The target was the Activator of Hsp90 ATPase-like protein from Alphaproteobacteria.

Target sequence: MINPSSNYAHSVTGLFDVPAEAAFSFMADPVALGQWSLGCMNTQPVNQTGIHSGHSLFDGAQGFFEIDTDSNRLIVDYRLGSLEHMVPRVSARVVPAEICGLGQQQCYVTLTAWRSSDMDDTRWHRLCAAHEAEIYLIKSQCEATYSKV

Starting nanobody binder (numbered sequentially): DVQLVESGGGLVQPGGSLRLSCAASGFTFAHYLMSWFRQAPGKEREFIGAISARSGITYYAVSEKGRFTISRDNSKNTLYLQMNSLRPEDTAVYYCAAGHYSGRLADPSKYDYWGQGTLVTVSS

In silico complex, binder last:
Amino acid sequence: MINPSSNYAHSVTGLFDVPAEAAFSFMADPVALGQWSLGCMNTQPVNQTGIHSGHSLFDGAQGFFEIDTDSNRLIVDYRLGSLEHMVPRVSARVVPAEICGLGQQQCYVTLTAWRSSDMDDTRWHRLCAAHEAEIYLIKSQCEATYSKV
Amino acid sequence: DVQLVESGGGLVQPGGSLRLSCAASGFTFAHYLMSWFRQAPGKEREFIGAISARSGITYYAVSEKGRFTISRDNSKNTLYLQMNSLRPEDTAVYYCAAGHYSGRLADPSKYDYWGQGTLVTVSS
């Protein structure tokens, strides 16, 4: 059960030991997403349209998404839904840590979801729990990817 | 400063092949999605295809599937376009572009950096 104050949205933030540009690049990669998103694993492109598909680790259901980025604001929007109707109800914001007085080799990454009106409590609580775990997966994978560059 | 410099363009006969290169500097090439566009005289820029940053997944415009191959070499900061079975309608200025994935790969406004272009002329 989530408390009433999180019934509308959920956010989780991690401090990453990579520069903001590296984290933004990682969050914007739809194939990398398939290795950290528990609700959308093993992503593959759907034709040449930029839409990707994956499957939920929780129930095996196929899902579709596309990514829209704002490189000036370091925002990654994840548009989710069916092939015919996708909405941007999950987002990542990357903040360079030097803005907050930390080093240039660090950044904050915040993952936010907004609850759709058709999402029952079980699905919503599952999404929130997944995001809490996923921020650790994202951090580990992002830092490992940067170290190989 | 960021630079993208295309090369390898020129005059080629119909049915021929060309390999274009795009040399990148001033940014971390391995972190960027790279794309090729072309612009024929009097036309808007047309998406050819893109290649993802580290995974190397390629995306192609439906019209170009099978004749063109995009690749990249992150150790040389270079993007490539192999064009085969060239036709007169392939005559255009070819541009490389760098960005991050933005949901609409064919939208030129979603790319952060552009090259100056290299001319390809397909004529007998």

Every structure and effect on binding reported here was computed rather than measured.

## Trial 1: positions 54 and 102

Arg54Leu + Ser102Tyr was predicted to be harmless but no improvement, so the starting design remained the incumbent. In CDR2, Leu54 kept arginine's contact with target Thr145, added Phe26 and Asp29, and hydrogen-bonded to Asp29 through its backbone. In CDR3, Ser102 had only grazed the target, whereas Tyr102 lay against target Ala28 and Pro30. These additions may have been offset by the hydrogen bonds lost from binder His31 and Tyr101 to target Glu21 and Gly50, respectively.

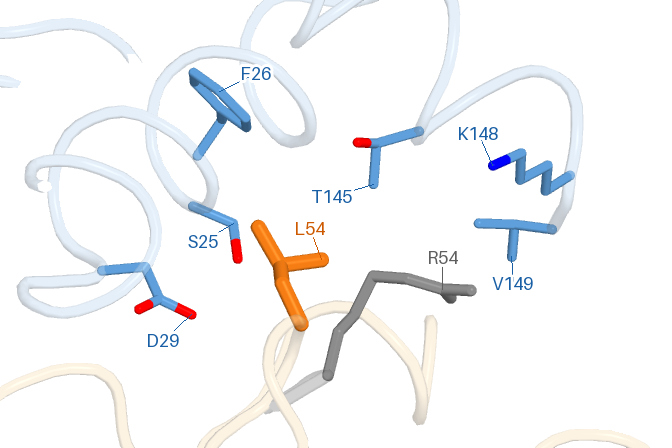
Arg54Leu, with the old side chain gray, the new one orange, and target residues including Phe26, Asp29 and Thr145 blue. These views use one predicted model apiece and draw its polar contacts as dashes; the description keeps to bonds found in a majority of the models.

## Trial 2: positions 102 and 112

Ser102Arg + Asp112Thr gave a large predicted loss. Binder Ser102 had made little contact, while Asp112 had hydrogen-bonded to target Ser71. The variant could not be placed reliably on the target, leaving its contacts unknown.

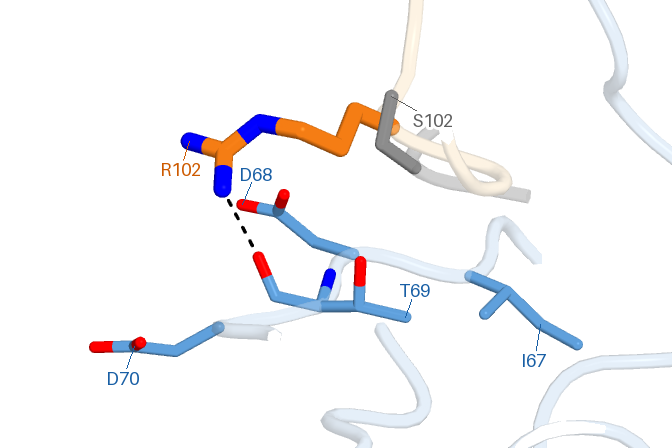
Ser102Arg beside target Ile67, Asp68, Thr69 and Asp70.

## Trial 3: positions 59 and 112

Tyr59Asn + Asp112His ranked far worse than the incumbent. Binder Tyr59 had both rested against and hydrogen-bonded to target His52. The shorter asparagine may have fallen out of reach, but the partner of target Ser71 changed too, and no dependable model distinguished these explanations.

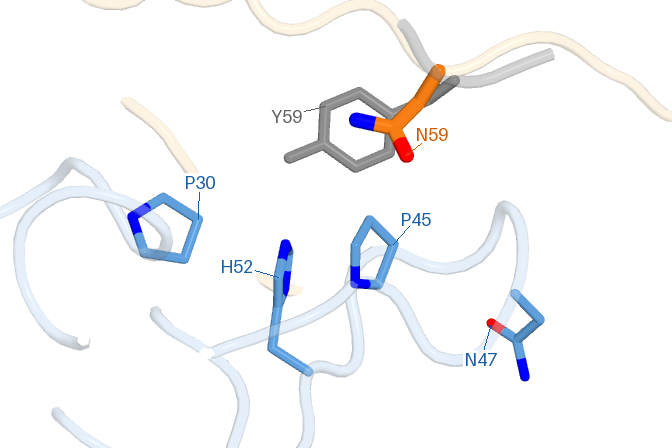
Tyr59Asn with target Pro30, Pro45 and His52.

## Trial 4: positions 101 and 112

Tyr101Pro + Asp112Glu was predicted to be harmful. Binder Tyr101 had sat among target Pro30, Gly50, His52 and Ile67, hydrogen-bonding to the Gly50 backbone and, through its own backbone, to Thr69. Proline lacks both an aromatic ring and a backbone NH, a plausible cost, although the new arrangement was uncertain and neither change was isolated.

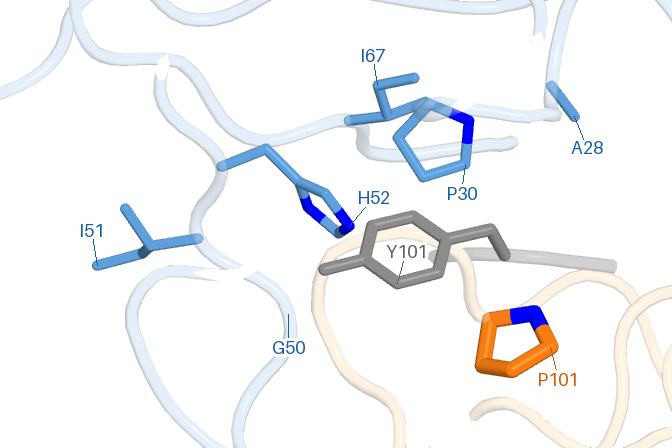
Tyr101Pro amid target Pro30, Gly50, His52 and Ile67.

## Trial 5: positions 54 and 112

A predicted loss followed Arg54Asp + Asp112Ser. The original residues had contacted target Thr145 and Ser71, respectively, and their replacements could not be positioned with confidence. An acid at binder position 54 may have been repelled by target Asp29.

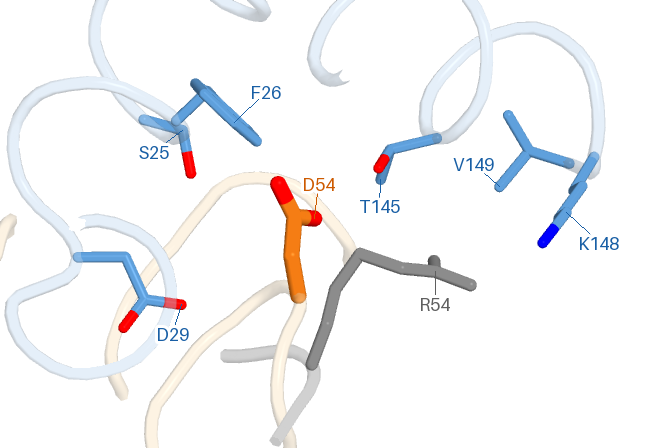
Arg54Asp near target Phe26, Asp29 and Thr145.

## Trial 6: positions 32 and 101

With Tyr32Glu + Tyr101Phe, the design ranked far worse. Binder Tyr32 had lightly touched target Glu21, so glutamate may have brought like charges together. Phenylalanine also lacked the hydroxyl that had linked binder Tyr101 to the target Gly50 backbone. Without a reliable complex, both explanations remained tentative.

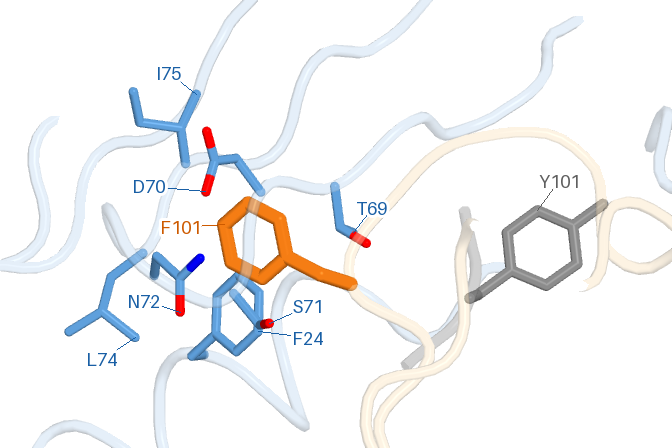
Tyr101Phe, with the variant superimposed on the earlier design's pose, and target residues including Phe24, Thr69 and Ser71.

## Trial 7: position 100

His100Ser alone was predicted to be harmful. This CDR3 histidine had lain against Phe24 and Ser25 in a target helix. Serine was probably too small to cover that surface, though its placement was unresolved.

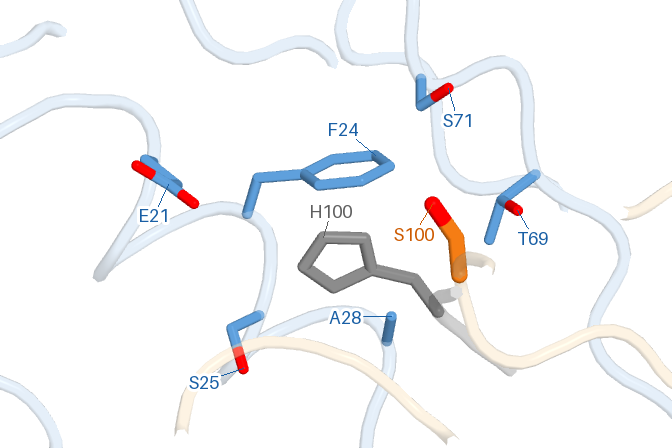
His100Ser with target Glu21, Phe24, Ser25 and Ser71.

## Trial 8: positions 102 and 103

Ser102His + Gly103Leu ranked worse. Binder Ser102 had scarcely engaged the target, but Gly103 had formed a backbone-to-backbone hydrogen bond with Ile67 in a target strand. Two bulkier neighbours may have hindered that close approach; no trustworthy structure was available to check this.

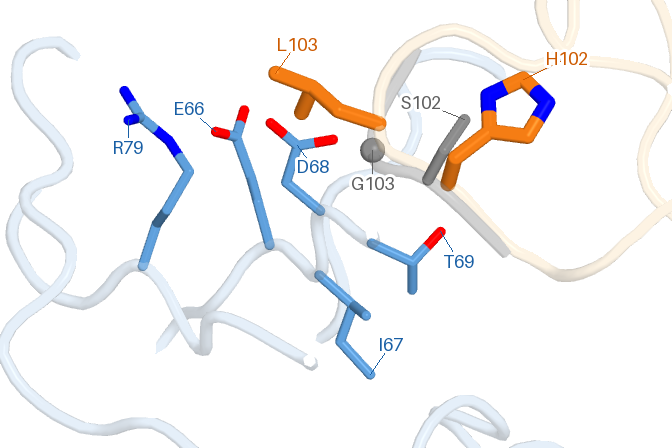
Ser102His + Gly103Leu alongside target Glu66, Ile67, Asp68 and Thr69.

## Trial 9: position 54

Arg54Val produced a large predicted gain and became the incumbent. Whereas arginine had leaned on target Thr145, valine settled against Ser25, Phe26 and Asp29. Binder Ser52 and Ser55 gained hydrogen bonds to target Asp29, suggesting that a compact hydrophobic residue let CDR2 seat more closely. This apparently outweighed the cost to binder His31, which lost its hydrogen bond to target Glu21 and its packing against Ser25 and Tyr146.

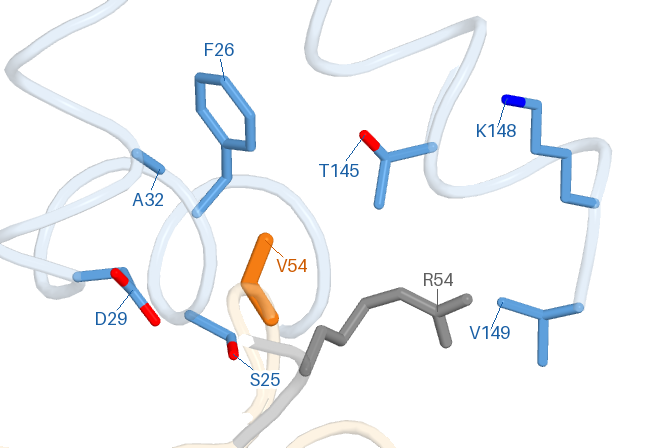
Arg54Val with target Ser25, Phe26, Asp29 and Thr145.

## Trial 10: positions 31 and 103

His31Phe + Gly103Ser was predicted to be helpful, and both changes were carried forward. In CDR1, Phe31 retained histidine's contacts with target Glu21, Ala22 and Ser25 and added Tyr146, a suitable partner for a nonpolar ring. Binder Ser103 preserved the backbone pairing with target Ile67, added hydrogen bonds to the Gly50 and Ile67 backbones, and rested against Gly50 and Glu66. Either change could have supplied the benefit.

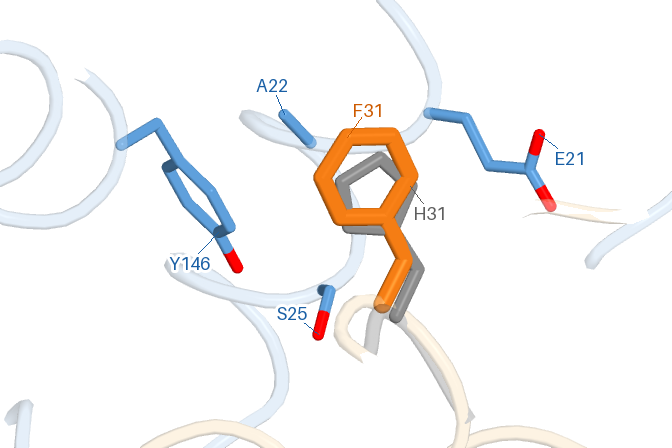
His31Phe beside target Glu21, Ala22, Ser25 and Tyr146.

## Trial 11: positions 55 and 112

Ser55Lys + Asp112Glu ranked about level with the incumbent and was not kept. Binder Lys55 still touched target Val31 but lacked serine's hydrogen bonds to Asp29. Binder Glu112 gave up the bond to target Ser71 and approached the similarly charged Glu21. The contacts did not explain why this was tolerated.

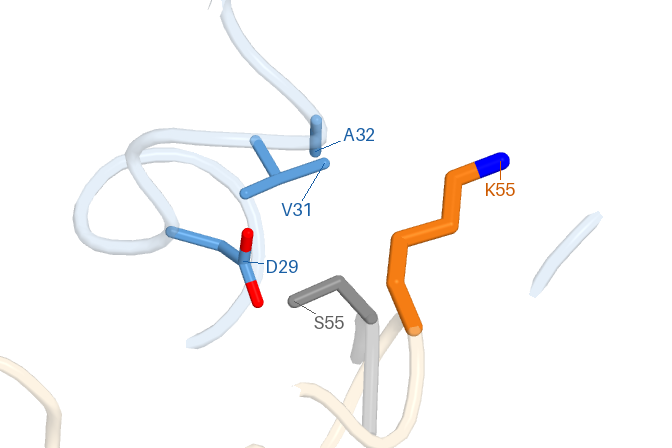
Ser55Lys near target Asp29, Val31 and Ala32.

## Trial 12: positions 55 and 100

Ser55Tyr + His100Arg brought a predicted loss. Binder Tyr55 covered target Val31 and Ala32 but forfeited the hydrogen bonds to Asp29. Binder Arg100 kept target Phe24, left Ser25, and formed a salt bridge with Glu21 and a hydrogen bond to its backbone, while binder Tyr32 lost its own bond to that glutamate. Because losing the Asp29 bonds had been tolerated in trial 11, removing the ring at position 100 may have mattered more.

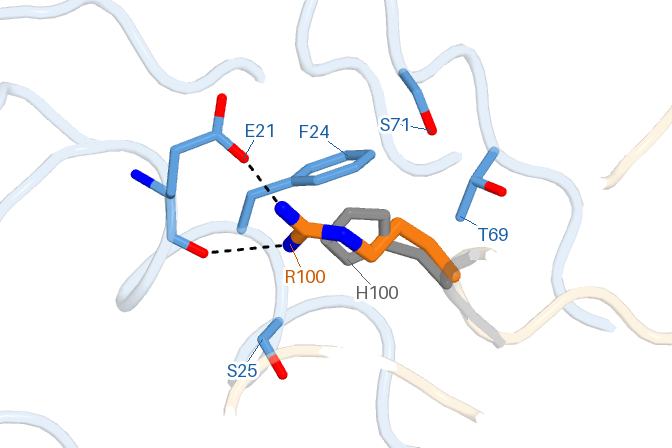
His100Arg with target Glu21, Phe24 and Ser25.

## Trial 13: positions 54 and 101

Val54Tyr + Tyr101Val ranked worse. Binder Tyr54 retained target Phe26 and Asp29, reached Ala32 and Thr145, and added hydrogen bonds. Binder Val101, however, only brushed target Thr69, abandoning tyrosine's hydrogen bonds and its packing against Ala28, Pro30, His52 and Ile67. Vacating that site probably outweighed the new contacts.

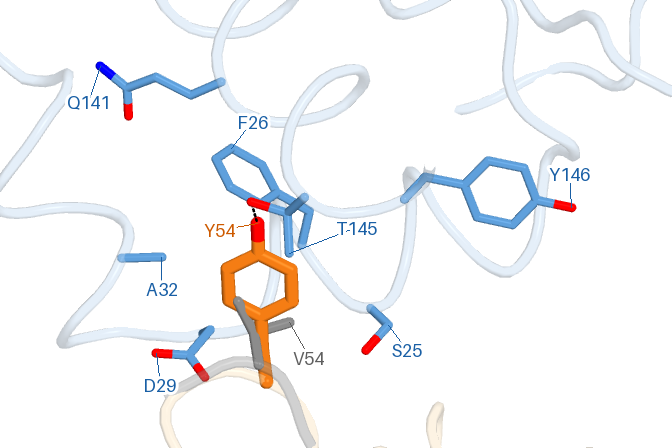
Val54Tyr among target Phe26, Asp29, Ala32 and Thr145.

## Trial 14: positions 52 and 101

Ser52Asp + Tyr101Gly was predicted to be very harmful. Binder Ser52 had lain at the edge of target Asp29, and aspartate placed a like charge there; binder Ser55 also lost its bonds to Asp29. Binder Gly101 kept only glancing contacts where tyrosine had packed. Repulsion and lost packing may both have contributed.

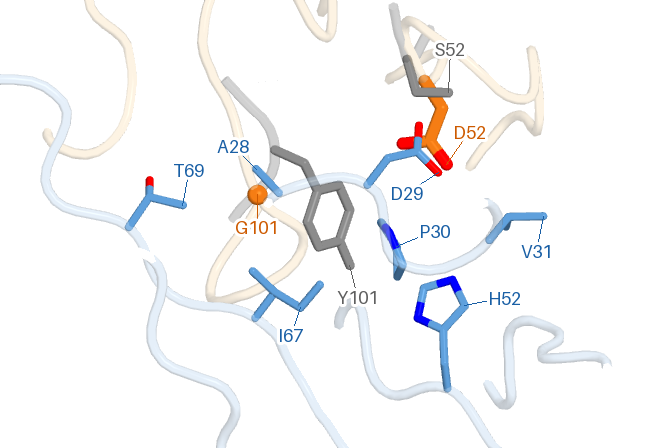
Ser52Asp + Tyr101Gly with target Asp29, Pro30, His52 and Ile67.

## Trial 15: positions 53 and 112

For Ala53Trp + Asp112Glu, the result was a predicted loss. Binder Ala53 had hardly reached target Ser25, whereas tryptophan spanned Ser25, Thr145 and Val149. Binder Glu112 maintained the bond to target Ser71, and binder His100 gained one to Ser25. These richer contacts left the loss unexplained.

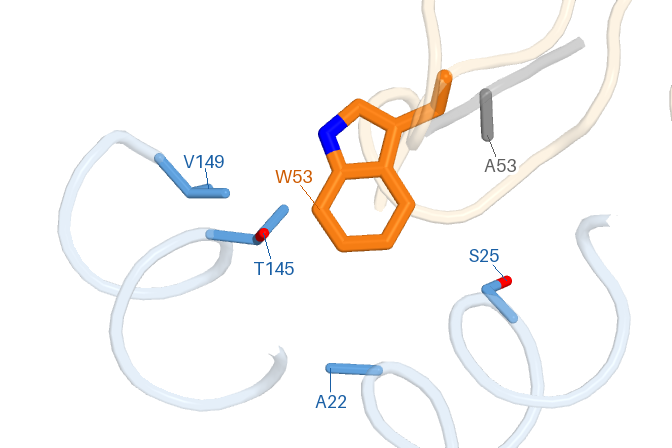
Ala53Trp beside target Ala22, Ser25, Thr145 and Val149.

## Trial 16: positions 31 and 100

Phe31Met + His100Tyr ranked better and replaced the incumbent. Binder Met31 kept the contacts with target Ala22, Ser25 and Tyr146 but released Glu21, whose hydrogen bond switched from binder Tyr32 to Thr28. Binder Tyr100 covered target Phe24 and Ser25, as histidine had, and extended to Ser71. A flexible nonpolar chain and a longer aromatic one may have fitted better, but their contributions were not separated.

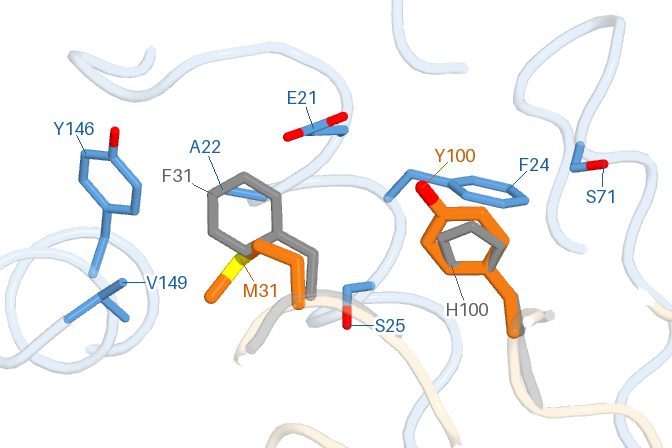
Phe31Met + His100Tyr with target Ala22, Phe24, Ser25, Ser71 and Tyr146.

## Overall best design

The trial 16 variant ranked best, a large predicted gain over the start, with a confidently modelled interface. Its net changes were His31Met + Arg54Val + His100Tyr + Gly103Ser.

Final sequence: DVQLVESGGGLVQPGGSLRLSCAASGFTFAMYLMSWFRQAPGKEREFIGAISAVSGITYYAVSEKGRFTISRDNSKNTLYLQMNSLRPEDTAVYYCAAGYYSSRLADPSKYDYWGQGTLVTVSS

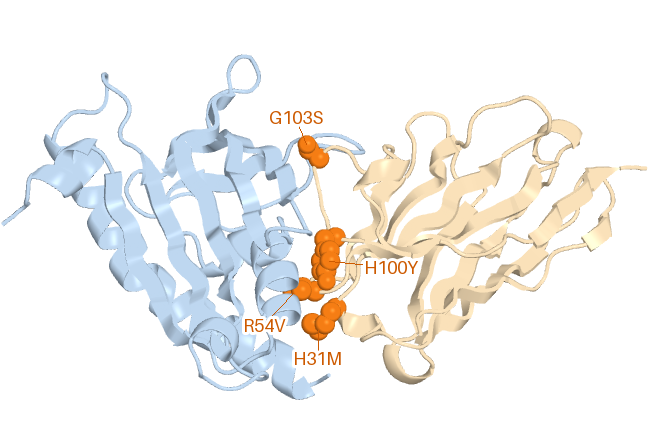
The final complex, with the target pale blue, the binder pale orange, and side chains differing from the start as orange spheres.

## What the predictions favored

The clearest preference was for a compact hydrophobic valine at binder position 54, against target Ser25, Phe26 and Asp29. In CDR3, the predictions favored an aromatic ring at 100 over target Phe24 and Ser25. Paired changes gave less direct support for tyrosine at 101 among target Pro30, His52 and Ile67, a small residue at 103 for backbone pairing with Ile67, and a nonpolar side chain at 31 against target Ala22 and Tyr146. Binder Ser55, Tyr59 and Asp112 supplied hydrogen bonds, although Ser55 and Asp112 could be replaced together at no clear predicted cost.

The predictions argued against shrinking binder position 100 and, from paired changes, against replacing Tyr59 or Tyr101, adding bulk at 53 or 103, or placing acids at 52 or 54 near target Asp29.